# Minibinder designs against truncated SxtDIOX

The target is truncated SxtDIOX from Nostocales.

Target sequence: MTTADLILINNWYVVAKVEDCRPGSITTARLLGVKLVLWRSHEQNSPVQVWQDYCPHRGVPLSMGEIADNTLVCPYHGWRYNQAGKCVHIPAHPDMVPPANAQANTYHCQERYGLVWVCLGNPVNDIPSFPEWDDANYHKTYTKSYFIQASTLRRKFR

Starting binder sequence: MDVQIIETLELDGATLVQAIFKFQGEEWIQIMFFLPPHLSEEEIARQTEERVREVIEDLKRRQ

Co-folded model of the target and the binder:
Amino acid sequence: MTTADLILINNWYVVAKVEDCRPGSITTARLLGVKLVLWRSHEQNSPVQVWQDYCPHRGVPLSMGEIADNTLVCPYHGWRYNQAGKCVHIPAHPDMVPPANAQANTYHCQERYGLVWVCLGNPVNDIPSFPEWDDANYHKTYTKSYFIQASTLRRKFR
Amino acid sequence: MDVQIIETLELDGATLVQAIFKFQGEEWIQIMFFLPPHLSEEEIARQTEERVREVIEDLKRRQ
């Protein structure tokens, strides 16, 4: 991974609409070459979860699974992952404590402006301000507006 | 021009585009903007390049 790649993973990106991440839903996205699973449990006011779409057990896409209670269930062998991405139940060995390394790769995410924002690394800036977003008279189709998030390493490259 | 589209989303009659490009060979710039809905992938790419060119001209004027 290059230094430029590290800079890019530390920014905030939009990957979905909040309205498409309904309670009990599983959706997918792709960000900077990483396949993502986006899910929200059935519980009232549960936050959206954004993880690598990769089951740590056998590498199958978690997005092909299902939601049970507050867990995401891998489609291959039914391993259950809690809101922190940690495996908490293995159906074939229900009395066993799952291995500590049975951990989905989770990412920073926030819900703001009706959008799901993700940072794959360690955020270096806050999510950009978008005051036009909440303006009822703002016509998204005709806008010339944009916002900018510059890299922090610009001065150190040739 | 080295423009990369990160994501596109259909939002209430518009297409939200998220792109990055390198400005003057020195820094990565991330921008977000809107295009008309239901554009082909090829047309989104074309209009994104046009928008990045406009942003570059705007950034040059601020120098």
């Amino acid at each position: 991974m290059t230094t430029a790649d590290l800079i890019l993973i530390n920014n905030w990106y939009v990957v979905a609409k909040v309205e498409d991440c309904r309670p009990g839903s599983i959706t997918t996205a792709r960000l900077l070459g990483v396949k993502l699973v986006l899910w929200r449990s059935h519980e009232q006011n549960s936050p959206v979860q954004v993880w690598q779409d990769y089951c740590p057990h056998r590498g199958v896409p978690l997005s092909m699974g299902e939601i049970a209670d507050n867990t995401l269930v891998c489609p291959y062998h039914g391993w259950r992952y809690n809101q922190a991405g940690k495996c908490v139940h293995i159906p074939a060995h229900p009395d066993m404590v799952p291995p500590a390394n049975a951990q989905a790769n989770t990412y920073h995410c926030q819900e703001r402006y009706g959008l799901v924002w993700v940072c794959l690394g360690n955020p270096v800036n806050d999510i950009p301000s978008f005051p036009e977003w909440d303006d009822a008279n703002y016509h998204k189709t005709y806008t010339k507006s944009y916002f900018i998030q510059a890299s922090t390493l610009r001065r150190k490259f040739r | 021009m080295d423009v990369q589209i990160i994501e596109t989303l259909e939002l209430d009659g518009a297409t939200l585009v998220q792109a990055i490009f390198k400005f003057q060979g020195e820094e990565w710039i991330q921008i977000m903007f809107f295009l008309p809905p239901h554009l082909s992938e090829e047309e989104i790419a074309r209009q994104t390049e046009e928008r990045v060119r406009e942003v570059i001209e705007d950034l040059k004027r601020r120098q």

All structures and binding effects described here are predicted by computation, and none is measured in a laboratory.

Design 1. Q18→Y + W28→H makes the binder less likely to bind, by the model. In the starting design, binder Q18 lies against target Y13 and V14 and hydrogen-bonds to the V14 backbone. Binder W28 rests on target L8 and pairs with S151 through its backbone. The variant cannot be placed reliably, and either mutation could be responsible. The starting design remains the running best.

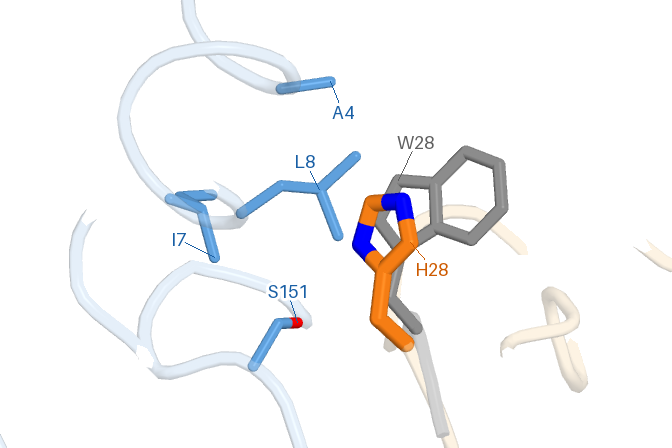
W28→H overlaid on the earlier pose near target A4, I7, L8 and S151, with the old side chain gray, the new one orange and target residues blue. Throughout, dashed lines are the polar contacts of just the one model drawn; the text counts only contacts that most of the models share.

Design 2. With F33→Y, the model finds binding more likely, and this becomes the running best. Binder F33, in the third strand, sits against target Y146, whereas the tyrosine only grazes S145 and Y146. Binder W28 gains contact with target I7, and binder R51 with Y146. Binder Q30 loses target Y13, and R51 loses its hydrogen bond to the T143 backbone. These shifts do not clearly explain the gain.

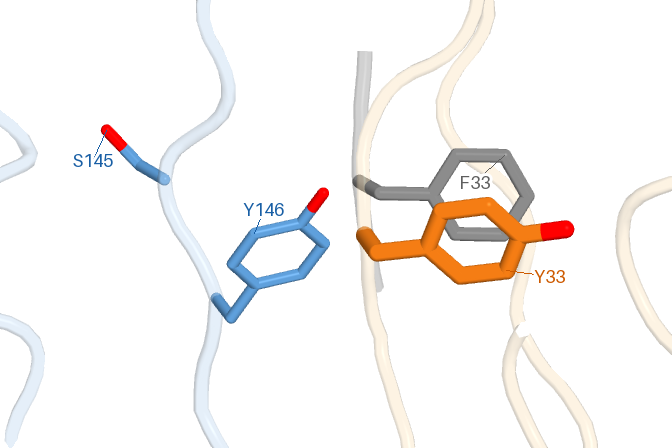
F33→Y beside target S145 and Y146.

Design 3. F34→Y + R51→P leaves binding far less likely in the model, and both are dropped. Binder F34 nestles among target F130, W133 and H139, while R51, in the binder's helix, leans on target Y146. No dependable pose emerges. A hydroxyl may be awkward in that aromatic patch, and proline may disrupt the helix, but the two effects cannot be separated.

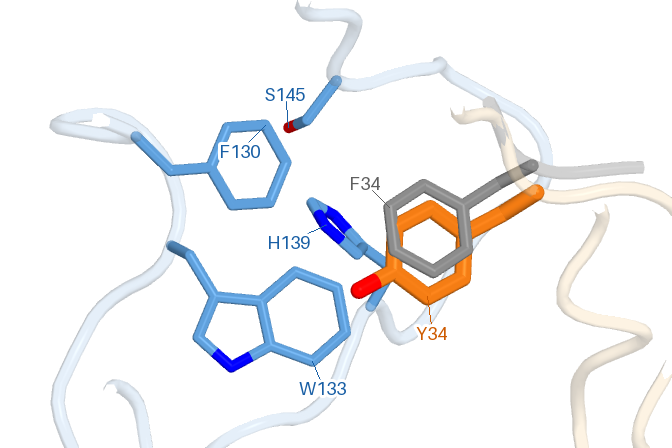
F34→Y overlaid on the earlier pose, with target F130, W133, H139 and S145.

Design 4. Q18→Y on its own is far less likely to bind than the running best, by the model. The placement again becomes uncertain. Tyrosine is bulkier than glutamine and lacks its amide, so it probably cannot both fit against target Y13 and V14 and keep the hydrogen bond to the V14 backbone.

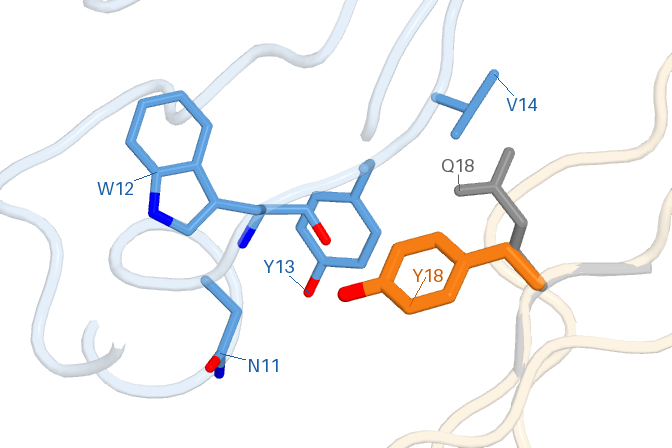
Q18→Y overlaid on the earlier pose, with target N11, W12, Y13 and V14.

Design 5. L35→F lowers the predicted likelihood of binding and is not kept. Binder L35, in the third strand, only brushes target Y142, and with phenylalanine the model cannot settle on a pose. Losing so light a contact does not account for the result.

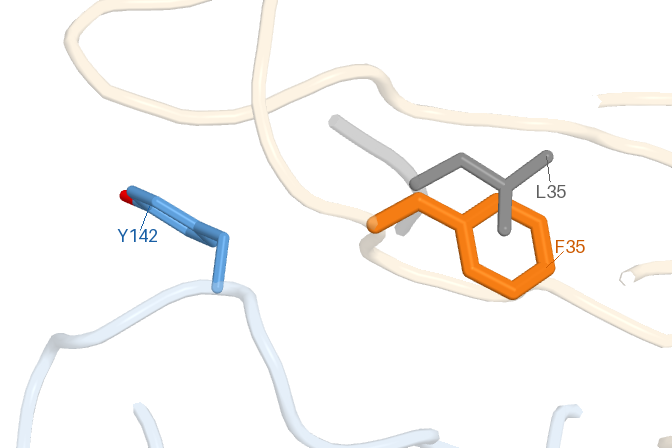
L35→F next to target Y142.

Design 6. M32→I is more likely to bind, by the model, and joins Y33 in the running best. Binder M32 touches target W117 and makes a backbone hydrogen bond with F147. The isoleucine lies against both residues, although that bond is no longer seen and binder L16 loses contact with target V14. A branched hydrophobic side chain that favors strands may suit this aromatic surface better than flexible methionine.

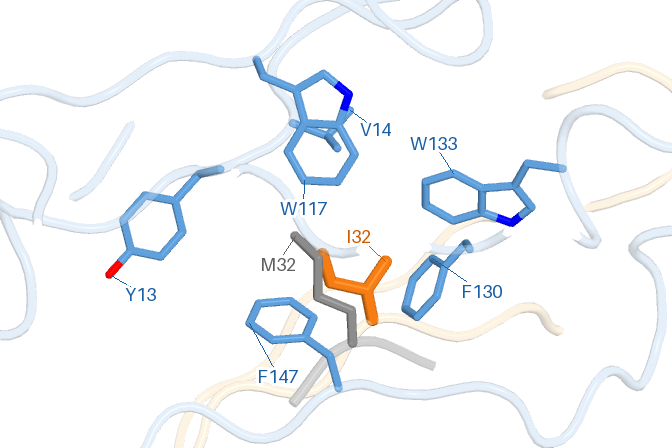
M32→I among target Y13, V14, W117, F130, W133 and F147.

Design 7. For Y33→N, the model judges binding less likely, so the tyrosine stays. Asparagine turns a glancing contact with target S145 into a hydrogen bond. However, binder I32 comes away from target F147, and binder V55 from target Y146. In this design, the lost hydrophobic contacts seem to outweigh the polar one gained.

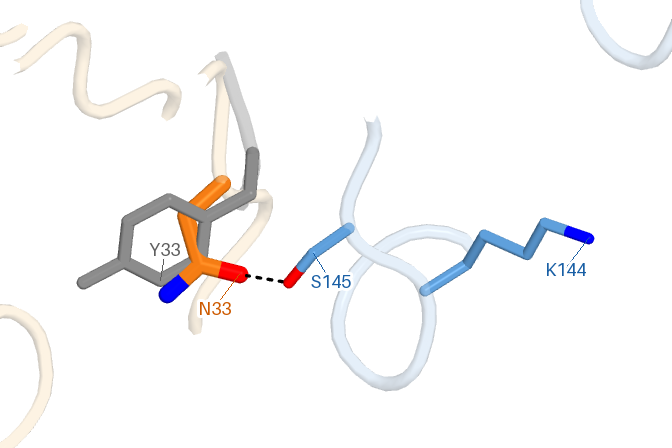
Y33→N with target K144 and S145.

Design 8. E7→L + L59→R gives a binder that is far less likely to bind, by the model, and neither is carried forward. Binder E7, in the first strand, skims target V14 and R30, and binder L59, in the helix, has no lasting contact with the target. The variant has no reliable pose, and these sparse contacts do not show which mutation matters.

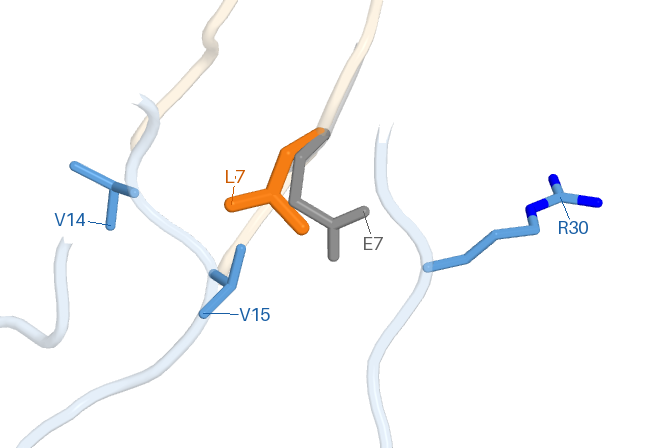
E7→L overlaid on the earlier pose, near target V14, V15 and R30.

Design 9. After Q30→L, predicted binding is far less likely, so the glutamine is retained. Binder Q30, in the third strand, hydrogen-bonds to the backbone of target W12. Leucine is similar in size but has no polar group, and the pose becomes uncertain. The amide probably helps anchor the strand by satisfying a target backbone group.

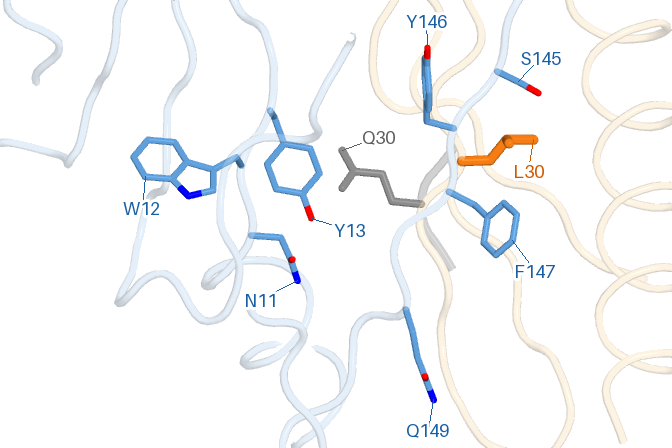
Q30→L amid target N11, W12, Y13, S145, Y146, F147 and Q149.

Design 10. E7→Q makes binding far less likely, according to the model, and is discarded. Binder E7 has only marginal contact with target V14 and R30, yet the variant cannot be placed with confidence. Glutamine keeps the shape and removes the charge, which the leucine of design 8 also removes. Attraction to target R30 may therefore matter, although no salt bridge is seen.

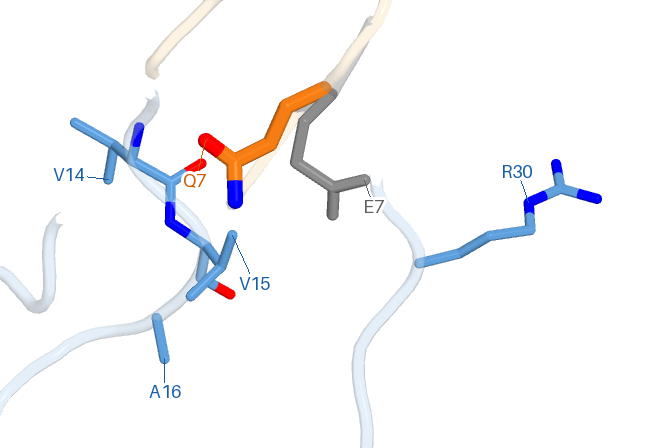
E7→Q overlaid on the earlier pose, near target V14, V15, A16 and R30.

Design 11. The model rates L11→D as less likely to bind, and the running best is unchanged. Binder L11, in the first strand, rests against target K17, while the aspartate only grazes K17 and K140. Nearby lysines might seem to invite an acid, but no salt bridge forms. The leucine probably does more by covering the nonpolar stem of K17.

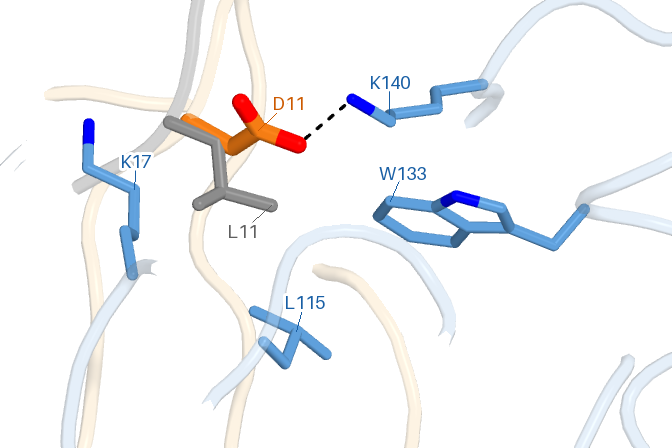
L11→D with target K17, L115, W133 and K140.

Design 12. I20→F + I32→F raises the modelled likelihood of binding, and both enter the running best. In the binder's second strand, I20 touches only target L8, whereas F20 reaches I7, L8, N11 and Y13. Binder F32 keeps target W117, adds P128 and F130, and trades side-chain contact with F147 for a backbone hydrogen bond. Binder L11, L16 and I31 also pick up target L115, V14 and I148, respectively. The larger rings plausibly fill hydrophobic space, though neither can be credited alone.

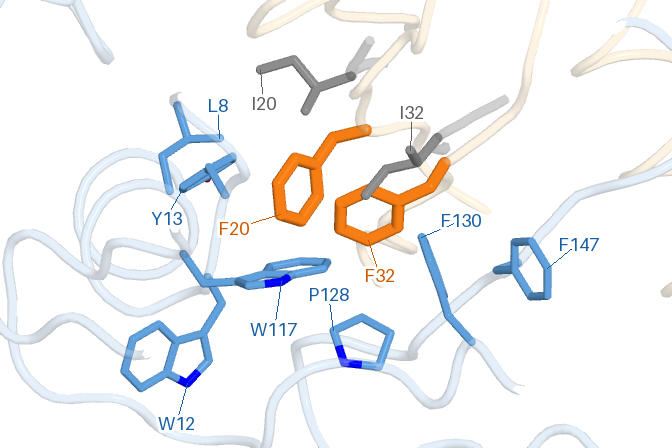
I20→F + I32→F with target L8, W12, Y13, W117, P128, F130 and F147.

Design 13. With F32→R, the binder is far less likely to bind, by the model, and F32 stays. The ring's contacts with target W117, P128 and F130 give way to an uncertain pose. Methionine, isoleucine and phenylalanine all fit here, which suggests that the cost comes from putting a charge into a nonpolar pocket.

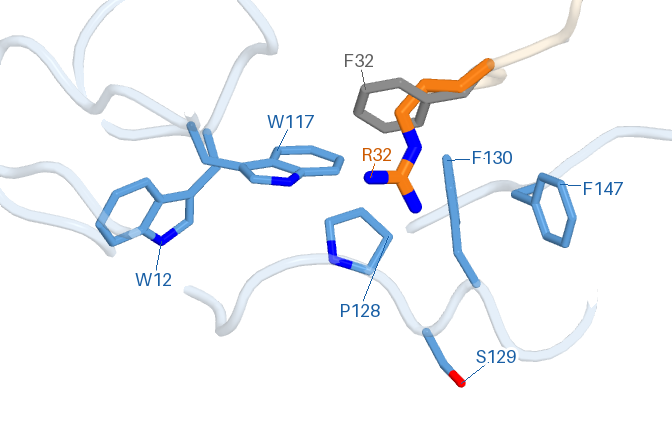
F32→R overlaid on the earlier pose, with target W12, W117, P128, S129, F130 and F147.

Design 14. Y33→R sharply reduces the predicted likelihood of binding and is set aside. In the running best, binder Y33 now lies against target Y146, but with arginine no trustworthy pose is found. A long, positive side chain may be unwelcome beside a stretch of the target that carries K140 and K144.

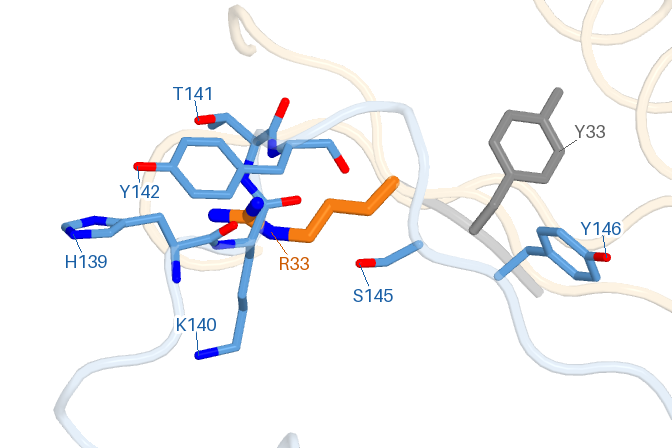
Y33→R overlaid on the earlier pose, with target H139, K140, T141, Y142, S145 and Y146.

Design 15. W28→N is far less likely to bind in the model, so the tryptophan remains. Asparagine still touches target I7, but the backbone hydrogen bond with target S151 disappears. A new hydrogen bond from binder E26 to target T152 evidently does not compensate. The large ring may help hold this end of the third strand against the target.

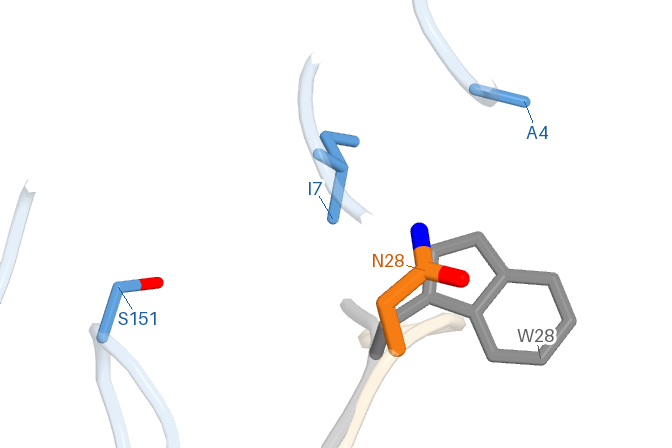
W28→N near target A4, I7 and S151.

Design 16. Y33→N, now made alongside F20 and F32, is more likely to bind, by the model, and becomes the running best. Asparagine gives up the tyrosine's close contact with target Y146, merely brushing it and S145, and binder D58 loses its hydrogen bond to Y146. Binder F34, however, gains contact with target S145 and F147 and a backbone hydrogen bond to S145. The smaller residue may let the strands pair further in this setting. The contrast with design 7 shows that a mutation's effect can depend on the surrounding sequence.

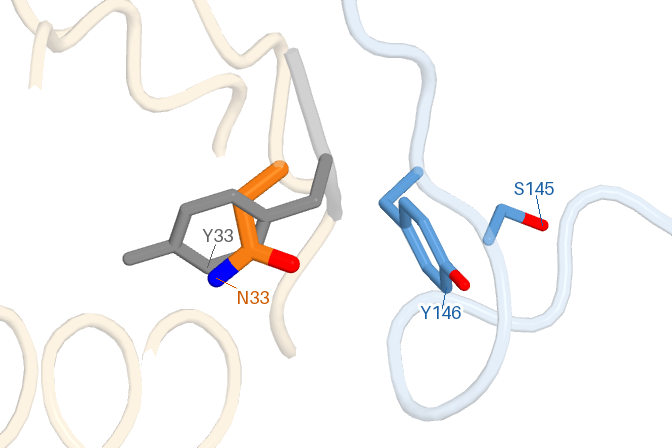
Y33→N beside target S145 and Y146.

The best design overall is design 16, which differs from the start by I20→F + M32→F + F33→N. By the model, it is far more likely to bind than the starting design, and its interface is predicted with confidence.

Final binder sequence: MDVQIIETLELDGATLVQAFFKFQGEEWIQIFNFLPPHLSEEEIARQTEERVREVIEDLKRRQ

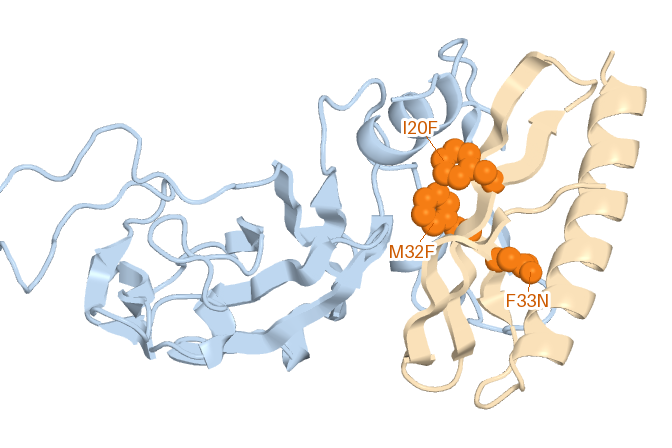
The whole final complex, with the target pale blue, the binder pale orange and the side chains that differ from the start shown as orange spheres.

The predictions favor a binder whose third strand pairs with the target's, with backbone hydrogen bonds from binder positions 28, 30, 32 and 34 to target S151, Q149, F147 and S145. Large hydrophobic side chains flank this pairing. Binder F32 and F34 cover the patch around target W117, F130 and W133, while binder F20 and W28 lie by target I7. Binder L11 rests on target K17 and L115, and the binder's helix covers target Y146 and I148 with R51, V55 and L59.

The model also favors glutamine at binder positions 18 and 30, where it can hydrogen-bond to the backbone of target V14 and W12, and glutamate at position 7, near target R30. Binder position 33 depends on context, with asparagine preferred to tyrosine once F20 and F32 are present. The predictions argue against arginine at binder positions 32 or 33, aspartate at 11, asparagine at 28, phenylalanine at 35, and giving up either glutamine's amide or the charge of E7.